# Fitting a minibinder to a PRC-barrel surface

How do you cover exposed hydrocarbon when it lies right beside charged groups and open backbone? Nonpolar side chains favor burial, while carboxylates and peptide groups need partners to replace any water they lose. That is the problem at this site on a PRC-barrel domain-containing protein from Xanthomonadales, whose sequence here may represent a single domain. All the structures and binding effects that follow are computed predictions, and none is a measurement.

Target sequence: MSLTEQLDLKDGETLRVDSSRQTGPLANIDITNYSVLDARGDVVGKVEYTEDMAIKGFKVTHKAVRTDLEGKTVLQKFW

Starting minibinder, 94 residues: DKKKKVIKLYSYIIDEEGGYGIIIVEDFNPRSKKGKKILRILRNIAKLHKRLHKKEKLEIIIFVKSEEIKEKTLSLLSSYFDEKNLKLEVIVVN

Co-folded model of the target and the binder:
């Protein structure tokens, strides 16, 4: 299941990549920060998306945290 | 704090009591998103093993679906695993 499917974006909303980085002791965690844009292109929120690859077995778990412009969490998903 | 965390993780990958360490990767595809992440991790494991000057052996065994994938995998990894105590084997499983 993709990140966009988990976010329940409204019609016309899109994600813009603001930054990405790798972290963890073996660079096994990918973190991508997005802005949520409305149909007019205005930022209406942020998403922090984490892909964490387990070193034993290489299973990837996902976390998405969407916040509003004041930094309040409005959605958090794990899969 | 970083050095201690890295040493702890390395010990998890390699038997802490000095045994032989084996990492198995099944159905590997270096062109996939998951495969690219695995490549990054395997390269970092090799670098960490060399940096710590461990006498312990570490073997990576990678199963792939075709000879084409095997050749690509070796081209991407073999230079990282050519020391006495770092072994890489890529096996085709149809």
């Amino acid at each position: 299941m993709s990140l966009t499917e988990q976010l329940d974006l409204k019609d016309g909303e899109t994600l813009r990549v603001d930054s990405s980085r790798q972290t963890g002791p073996l660079a096994n965690i990918d973190i991508t920060n997005y802005s949520v844009l409305d149909a007019r292109g205005d930022v209406v929120g942020k998403v922090e998306y984490t892909e964490d690859m387990a070193i034993k077995g290489f299973k990837v778990t996902h976390k998405a945290v969407r916040t509003d412009l004041e930094g309040k969490t409005v959605l958090q998903k794990f899969w | 704090d970083k050095k201690k965390k890295v040493i702890k993780l390395y010990s998890y990958i390699i038997d802490e009591e000095g045994g032989y360490g084996i990492i198995i990767v099944e159905d590997f595809n270096p062109r996939s998103k998951k495969g690219k992440k695995i490549l990054r991790i395997l390269r970092n494991i090799a670098k960490l093993h060399k940096r710590l000057h461990k006498k312990e052996k570490l073997e990576i065994i990678i199963f792939v679906k075709s000879e084409e994938i095997k050749e690509k995998t070796l081209s991407l990894l073999s230079s990282y695993f050519d020391e006495k105590n770092l072994k890489l084997e890529v096996i085709v499983v149809n």

In the starting model, binder helix 1 lies against the target's loop residues P25, L26 and I55. Helix 2 crosses target L26, M53 and F58 and presents basic side chains to target D30 and E51, while binder strand 1 brings I23 and V25 against target F58. Every mutation is in the binder, and each candidate is compared with the parent, meaning the best design up to that point.

## Candidate 1: E17L and I41Y

E17, in helix 1, has no steady contact with the target. I41, in helix 2, rests on target L26, N28, M53 and F58. The E17L/I41Y variant is predicted to gain affinity and becomes the parent.

Y41 keeps L26, M53 and F58, gives up N28, and reaches target I55, both packing against it and hydrogen-bonding to its backbone. L17 only grazes target I55 and K56. Elsewhere, binder Y12 and I13 gain hydrophobic contacts, L9 loses one, and K34 trades target M53 for a hydrogen bond to the F58 backbone. Tyrosine plausibly suits a hydrophobic patch edged by exposed backbone, though the two mutations share the credit.

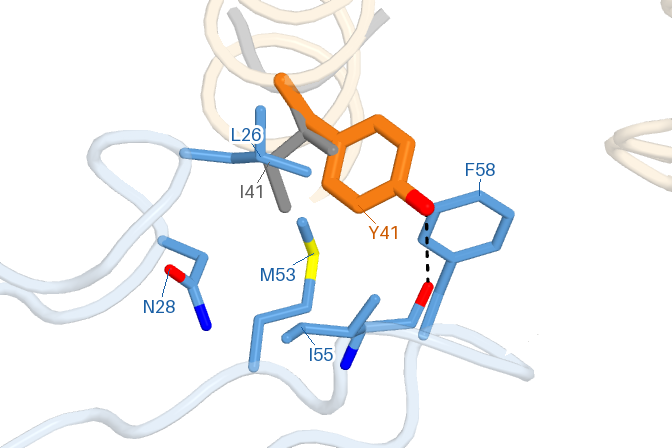
I41Y beside target L26, N28, M53, I55 and F58, with the old side chain gray, the new one orange and the target's residues blue. Here and below, any dashes link polar atoms that lie close in one sampled model; a bond that most other predictions lack is treated as absent in the text.

## Candidate 2: Y12F

Y12, in helix 1, now leans on target I55. If Y12F is introduced, the predicted verdict for binding is improvement, so the mutation is carried forward.

F12 retains I55 and adds target P25. Only a hydroxyl has gone, which suggests that a wholly nonpolar ring settles more easily between these two loop residues.

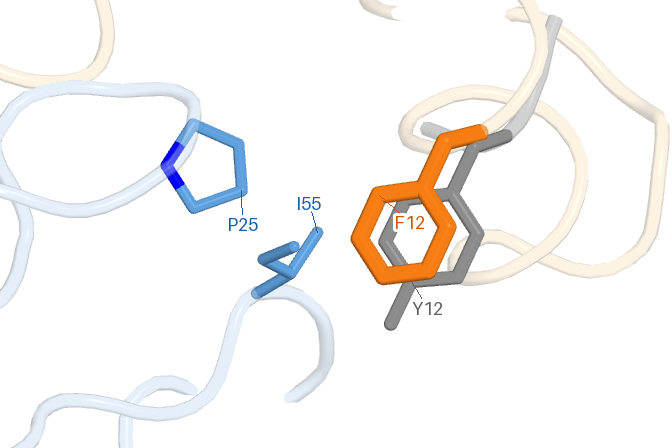
Y12F with target P25 and I55.

## Candidate 3: L17I and Y41I

In the parent, L17 lies against target I55 and K56, and Y41 spans the hydrophobic patch while bonding to the I55 backbone. The pair L17I/Y41I is flagged for a predicted affinity loss, and the parent stays.

I17 makes no steady contact. I41 touches target N28, M53 and F58 but misses L26 and I55, and has no hydroxyl to offer. Binder F12 and I13 also leave target P25. Despite small gains elsewhere, the likely cost is a weaker hold on both target loops, which either mutation could cause.

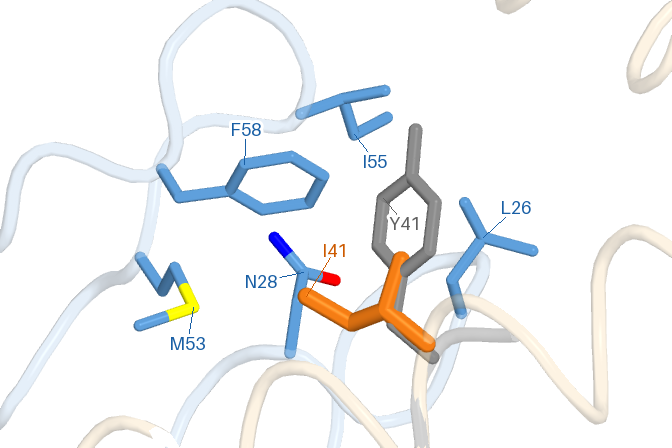
Y41I with target L26, N28, M53, I55 and F58.

## Candidate 4: F12I and K37R

F12 bridges target P25 and I55. K37, in helix 2, forms salt bridges with target D30 and E51 and lays its chain along E51 and M53. The F12I/K37R variant is expected to lose affinity and is set aside.

R37 reproduces the lysine's contacts, whereas I12 no longer holds on to the target, and binder R40 slips off target A27. The shorter reach of isoleucine is the more obvious suspect, but the arginine cannot be cleared.

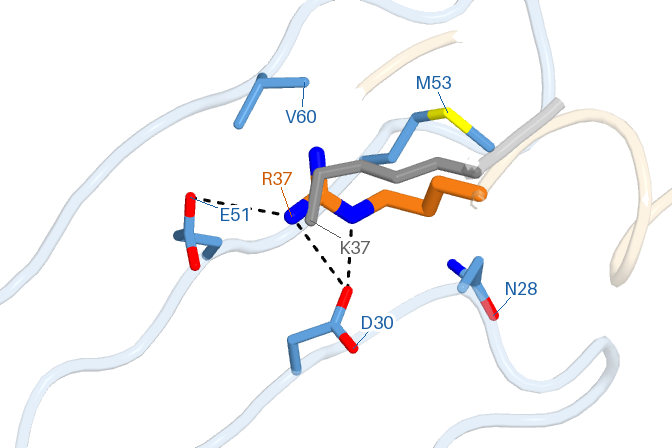
K37R with target N28, D30, E51, M53 and V60.

## Candidate 5: N44V

N44, in helix 2, sits against target L26. With N44V, the computed verdict is severe impairment, and the parent is retained.

The variant has no reliable docked arrangement, so there are no new contacts to read. Valine might seem a natural neighbor for leucine, but it branches close to the backbone, is a modest helix former, and cannot make the hydrogen bond to the L26 backbone that N44 shows in some models. Any of these could matter.

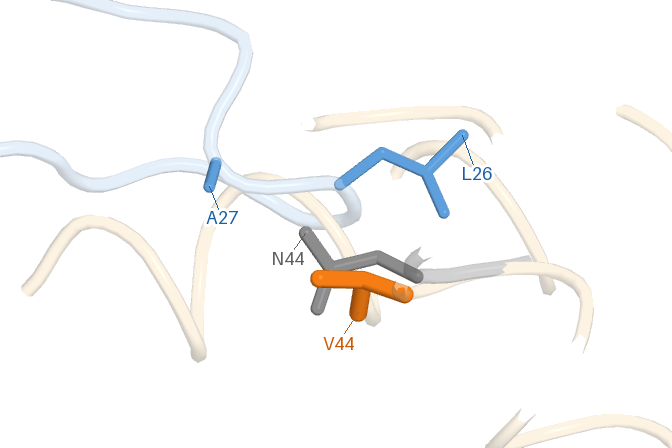
N44V, overlaid on the parent's pose, with target L26 and A27.

## Candidate 6: L9R

L9, in helix 1, touches target P25. L9R is flagged for a large predicted affinity loss and is not adopted.

R9 still reaches P25, as the hydrocarbon part of an arginine can. However, binder I13 loses target P25 and binder L17 loses target K56. Helix 1 may be seated a little differently, but these small changes hardly explain so large a drop.

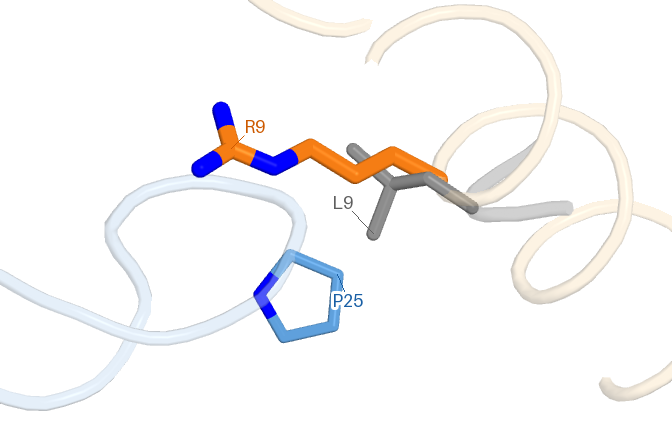
L9R with target P25.

## Candidate 7: I13Y and I38Y

I13, in helix 1, covers target P25 and L26, and I38, in helix 2, covers target M53 and F58. The I13Y/I38Y variant is predicted to lose a great deal of affinity, leaving the parent in place.

No trustworthy complex emerges. Both isoleucines already fit against hydrophobic partners, so a bulky ring at either position may crowd the interface or the binder's own core.

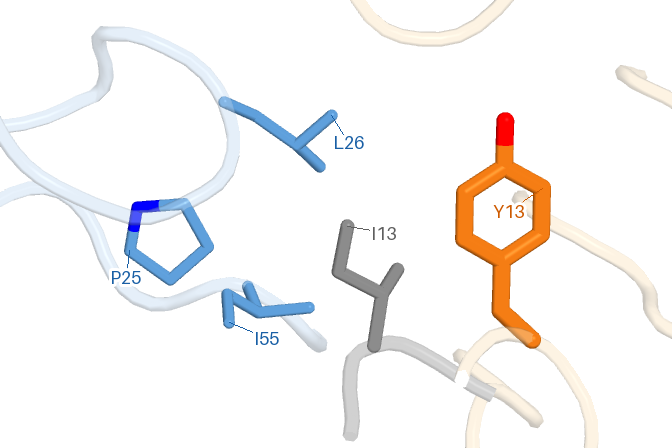
I13Y, overlaid on the parent's pose, with target P25, L26 and I55.

## Candidate 8: K33Y and I38A

K33, in helix 2, pairs with target E51, while I38 rests on target M53 and F58. If K33Y and I38A are introduced, binding is expected to be badly impaired, so neither is kept.

The binder cannot be placed with confidence. Tyrosine removes a positive charge beside a carboxylate, and alanine probably leaves a gap over the hydrophobic strand residues. Their separate costs are unknown.

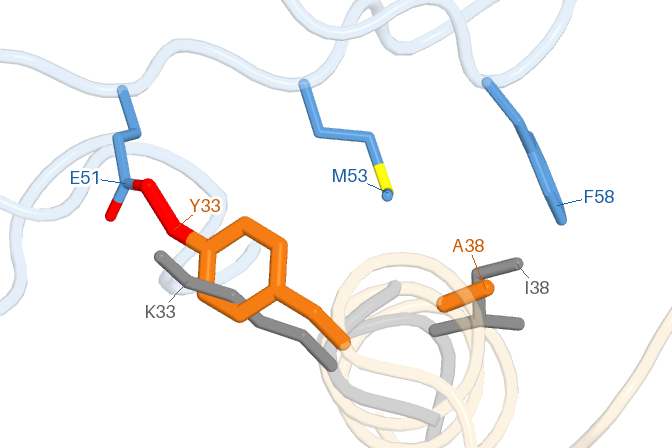
I38A and K33Y with target E51, M53 and F58.

## Candidate 9: L17F and R40F

L17 contacts target I55 and K56. R40, in helix 2, lies against target Q22 and A27, hydrogen-bonds to the A27 backbone and forms a salt bridge with target D30. The flag on L17F/R40F is a steep predicted loss of affinity, and the parent stands.

The docking is too uncertain to interpret. Phenylalanine can replace neither of the arginine's polar interactions, a plausible liability, although the larger side chain at 17 may contribute too.

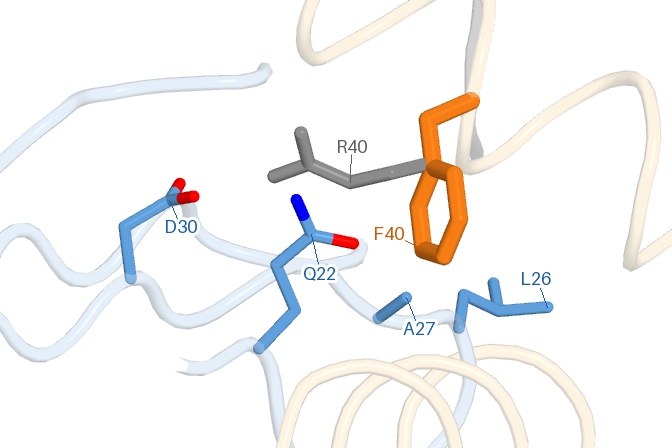
R40F, overlaid on the parent's pose, with target Q22, L26, A27 and D30.

## Candidate 10: K34L and K37Q

K34, in helix 2, lies on target F58 and hydrogen-bonds to its backbone, and K37 links target D30 and E51. The K34L/K37Q variant loses much of its modelled affinity and is dropped.

There is no dependable pose. Leucine has no side-chain donor for the backbone, and glutamine can hydrogen-bond but cannot balance the acids' charge. Presumably at least one of these lysines matters for its amine.

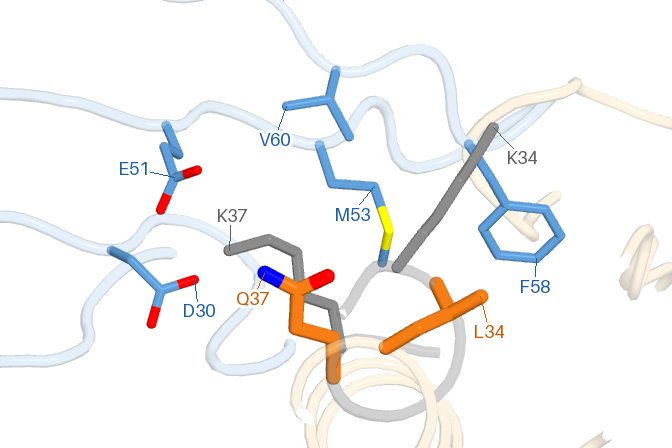
K37Q and K34L, overlaid on the parent's pose, with target D30, E51, M53, F58 and V60.

## Candidate 11: I38V and R40L

I38 sits on target M53 and F58, and R40 engages target Q22, A27 and D30. For I38V with R40L, the predicted verdict is major impairment, and the parent is unchanged.

The model finds no convincing placement. Leucine, like phenylalanine, would leave D30 and the A27 backbone without this polar partner. Valine trims just one carbon, but its share of the loss cannot be separated.

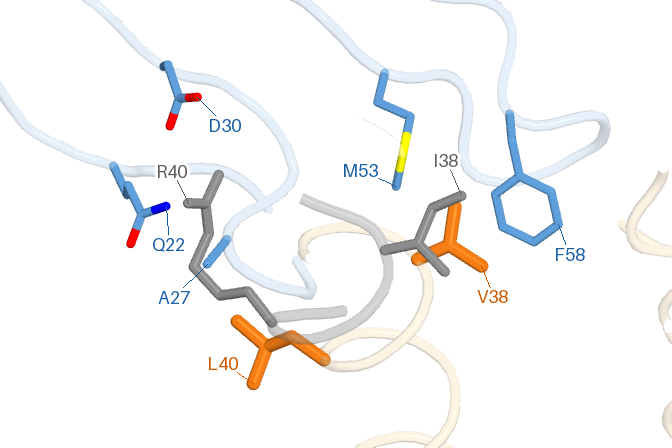
R40L and I38V with target Q22, A27, D30, M53 and F58.

## Candidate 12: L17D and Y41N

L17 and Y41 both touch target I55, with L17 also on target K56 and Y41 on target L26, M53 and F58. L17D/Y41N draws a flag for a large computed affinity loss and goes no further.

The bound geometry is unresolved. Aspartate could in principle pair with K56, but both replacements are short and polar, and would probably leave the hydrophobic surface around I55 poorly covered.

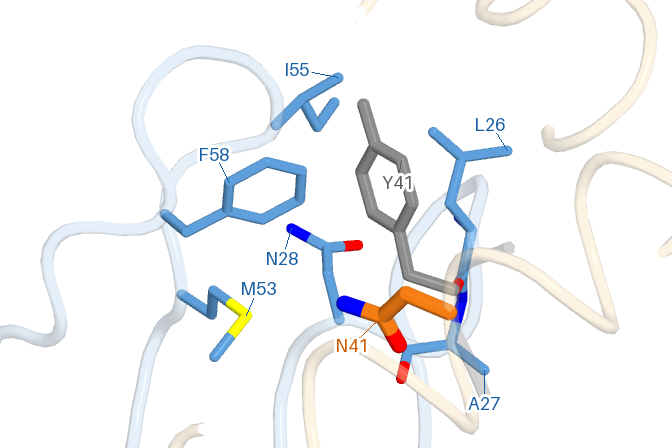
Y41N with target L26, A27, N28, M53, I55 and F58.

## Candidate 13: L9M and I38V

L9 meets target P25, and I38 meets target M53 and F58. The L9M/I38V variant is predicted to lose affinity heavily, so the parent remains.

M9 keeps P25 and adds target I55, V38 keeps both partners, and binder N44 bonds to the target's L26 backbone. Yet binder I13, E16 and L17 lose target P25, I55 and K56, respectively. Helix 1 may have shifted, though the contacts do not account well for the size of the loss.

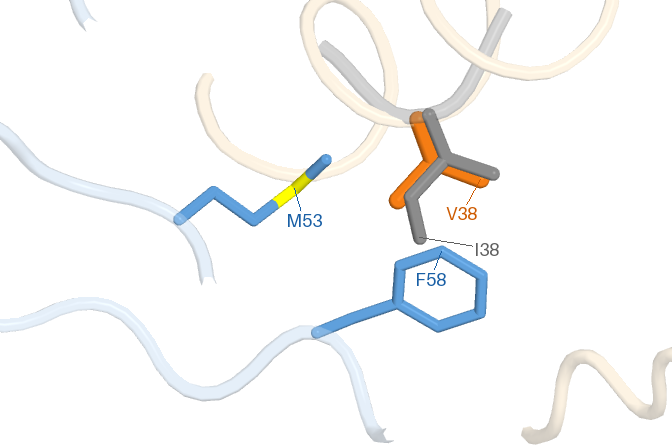
I38V with target M53 and F58.

## Candidate 14: K34I and I38A

K34 and I38, a helical turn apart, share target F58, with K34 bonding to its backbone and I38 also touching target M53. If K34I and I38A are introduced, the expected result is far weaker binding, and both are discarded.

No credible complex is obtained. Removing a hydrogen-bond donor and shrinking its neighbor likely loosens the grip on F58 from two sides.

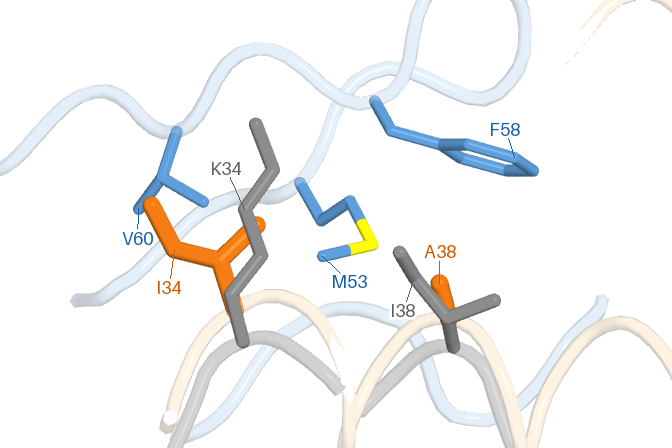
K34I and I38A with target M53, F58 and V60.

## Candidate 15: R40Q and L48V

R40 ties together target Q22, A27 and D30, while L48, further along helix 2, only brushes target P25 and L26. R40Q/L48V is flagged for a sharp predicted fall in affinity, and the parent is kept.

The binder's position is again uncertain. Glutamine is polar but shorter and neutral, so position 40 may need reach and charge as well as hydrogen bonding. L48V could also disturb the helix.

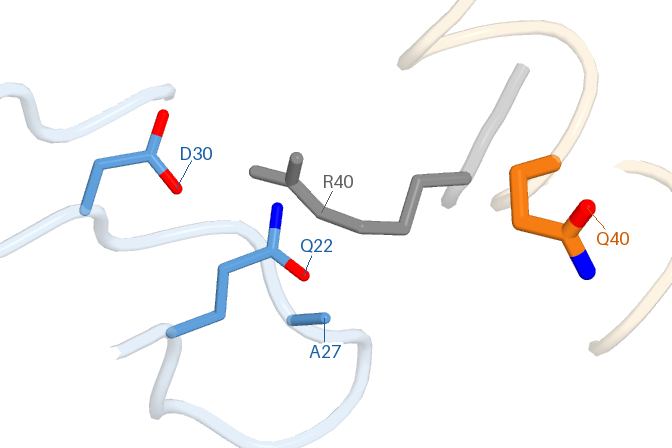
R40Q with target Q22, A27 and D30.

## Candidate 16: L17Y and K37Y

L17 rests on target I55 and K56, and K37 lies across target M53 to pair with D30 and E51. The L17Y/K37Y variant is computed to lose much of its affinity and is passed over.

It yields no pose firm enough to inspect. A neutral ring between two carboxylates seems a poor substitute for lysine, though the added bulk at 17 may also be responsible.

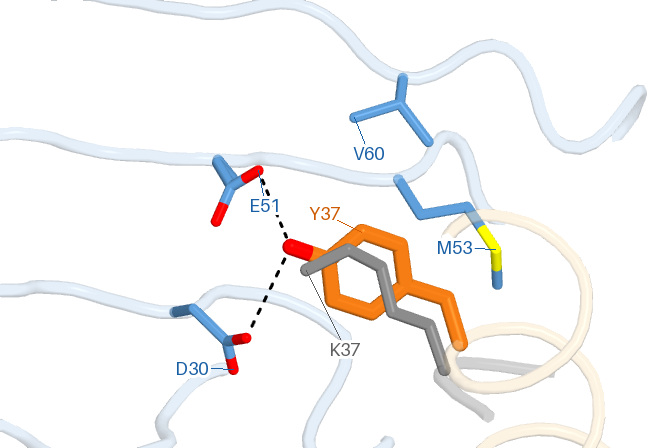
K37Y with target D30, E51, M53 and V60.

## Candidate 17: L9R and K72E

L9 touches target P25, whereas K72, in helix 3, has no steady target contact. If L9R and K72E are introduced together, the predicted verdict is improvement, and this candidate becomes the parent.

R9 stays on P25, E72 makes no steady contact either, and binder I13 gains target I55. Since L9R alone fared far worse on the same parent, K72E makes the difference in this pairing, but the contacts do not show how. It might act through the binder's charge balance or fold, and its effect without R9 is untested.

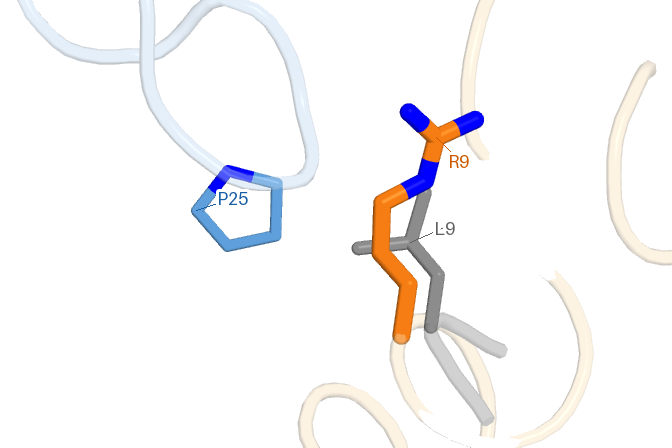
L9R with target P25.

## The resulting design

Candidate 17 is the best overall, carrying L9R, Y12F, E17L, I41Y and K72E. Its modelled interface is confident, and it is predicted to bind far better than the starting design.

Final sequence: DKKKKVIKRYSFIIDELGGYGIIIVEDFNPRSKKGKKILRYLRNIAKLHKRLHKKEKLEIIIFVKSEEIKEETLSLLSSYFDEKNLKLEVIVVN

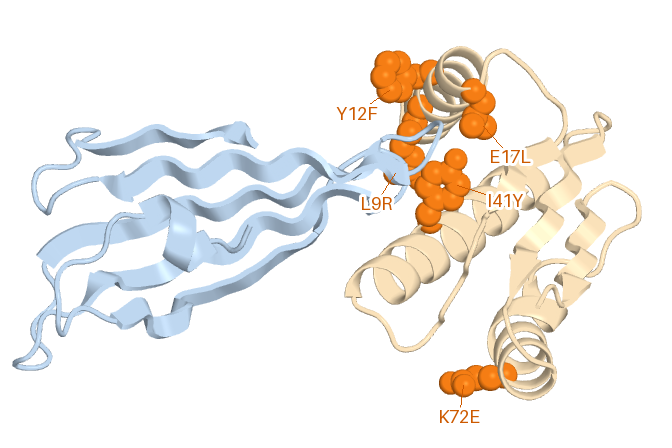
The whole final complex, with the target pale blue, the binder pale orange and the side chains that differ from the start as orange spheres.

## What this target wants from a binder

The predictions favor close hydrophobic cover for target P25, L26, M53, I55 and F58. On the binder, that means phenylalanine at 12, leucine at 17, isoleucines at 13, 38 and 45, and I23 and V25 from the strand. Tyrosine at 41 combines that cover with a hydrogen bond to the target's I55 backbone.

Along the polar margin, they favor long, basic binder side chains: K33 and K37 for target E51, K37 and R40 for target D30, and K34 and R40 for the target backbone at F58 and A27. Asparagine is preferred to valine at 44, and arginine at 9 is favored only in company with E72.

The predictions argue against neutralizing those basic positions, shrinking or enlarging I38, or replacing the rings at 12 and 41 with smaller side chains. Most of these warnings come from double mutants, often without a reliable pose, so they are firmer about the combinations than about any single residue.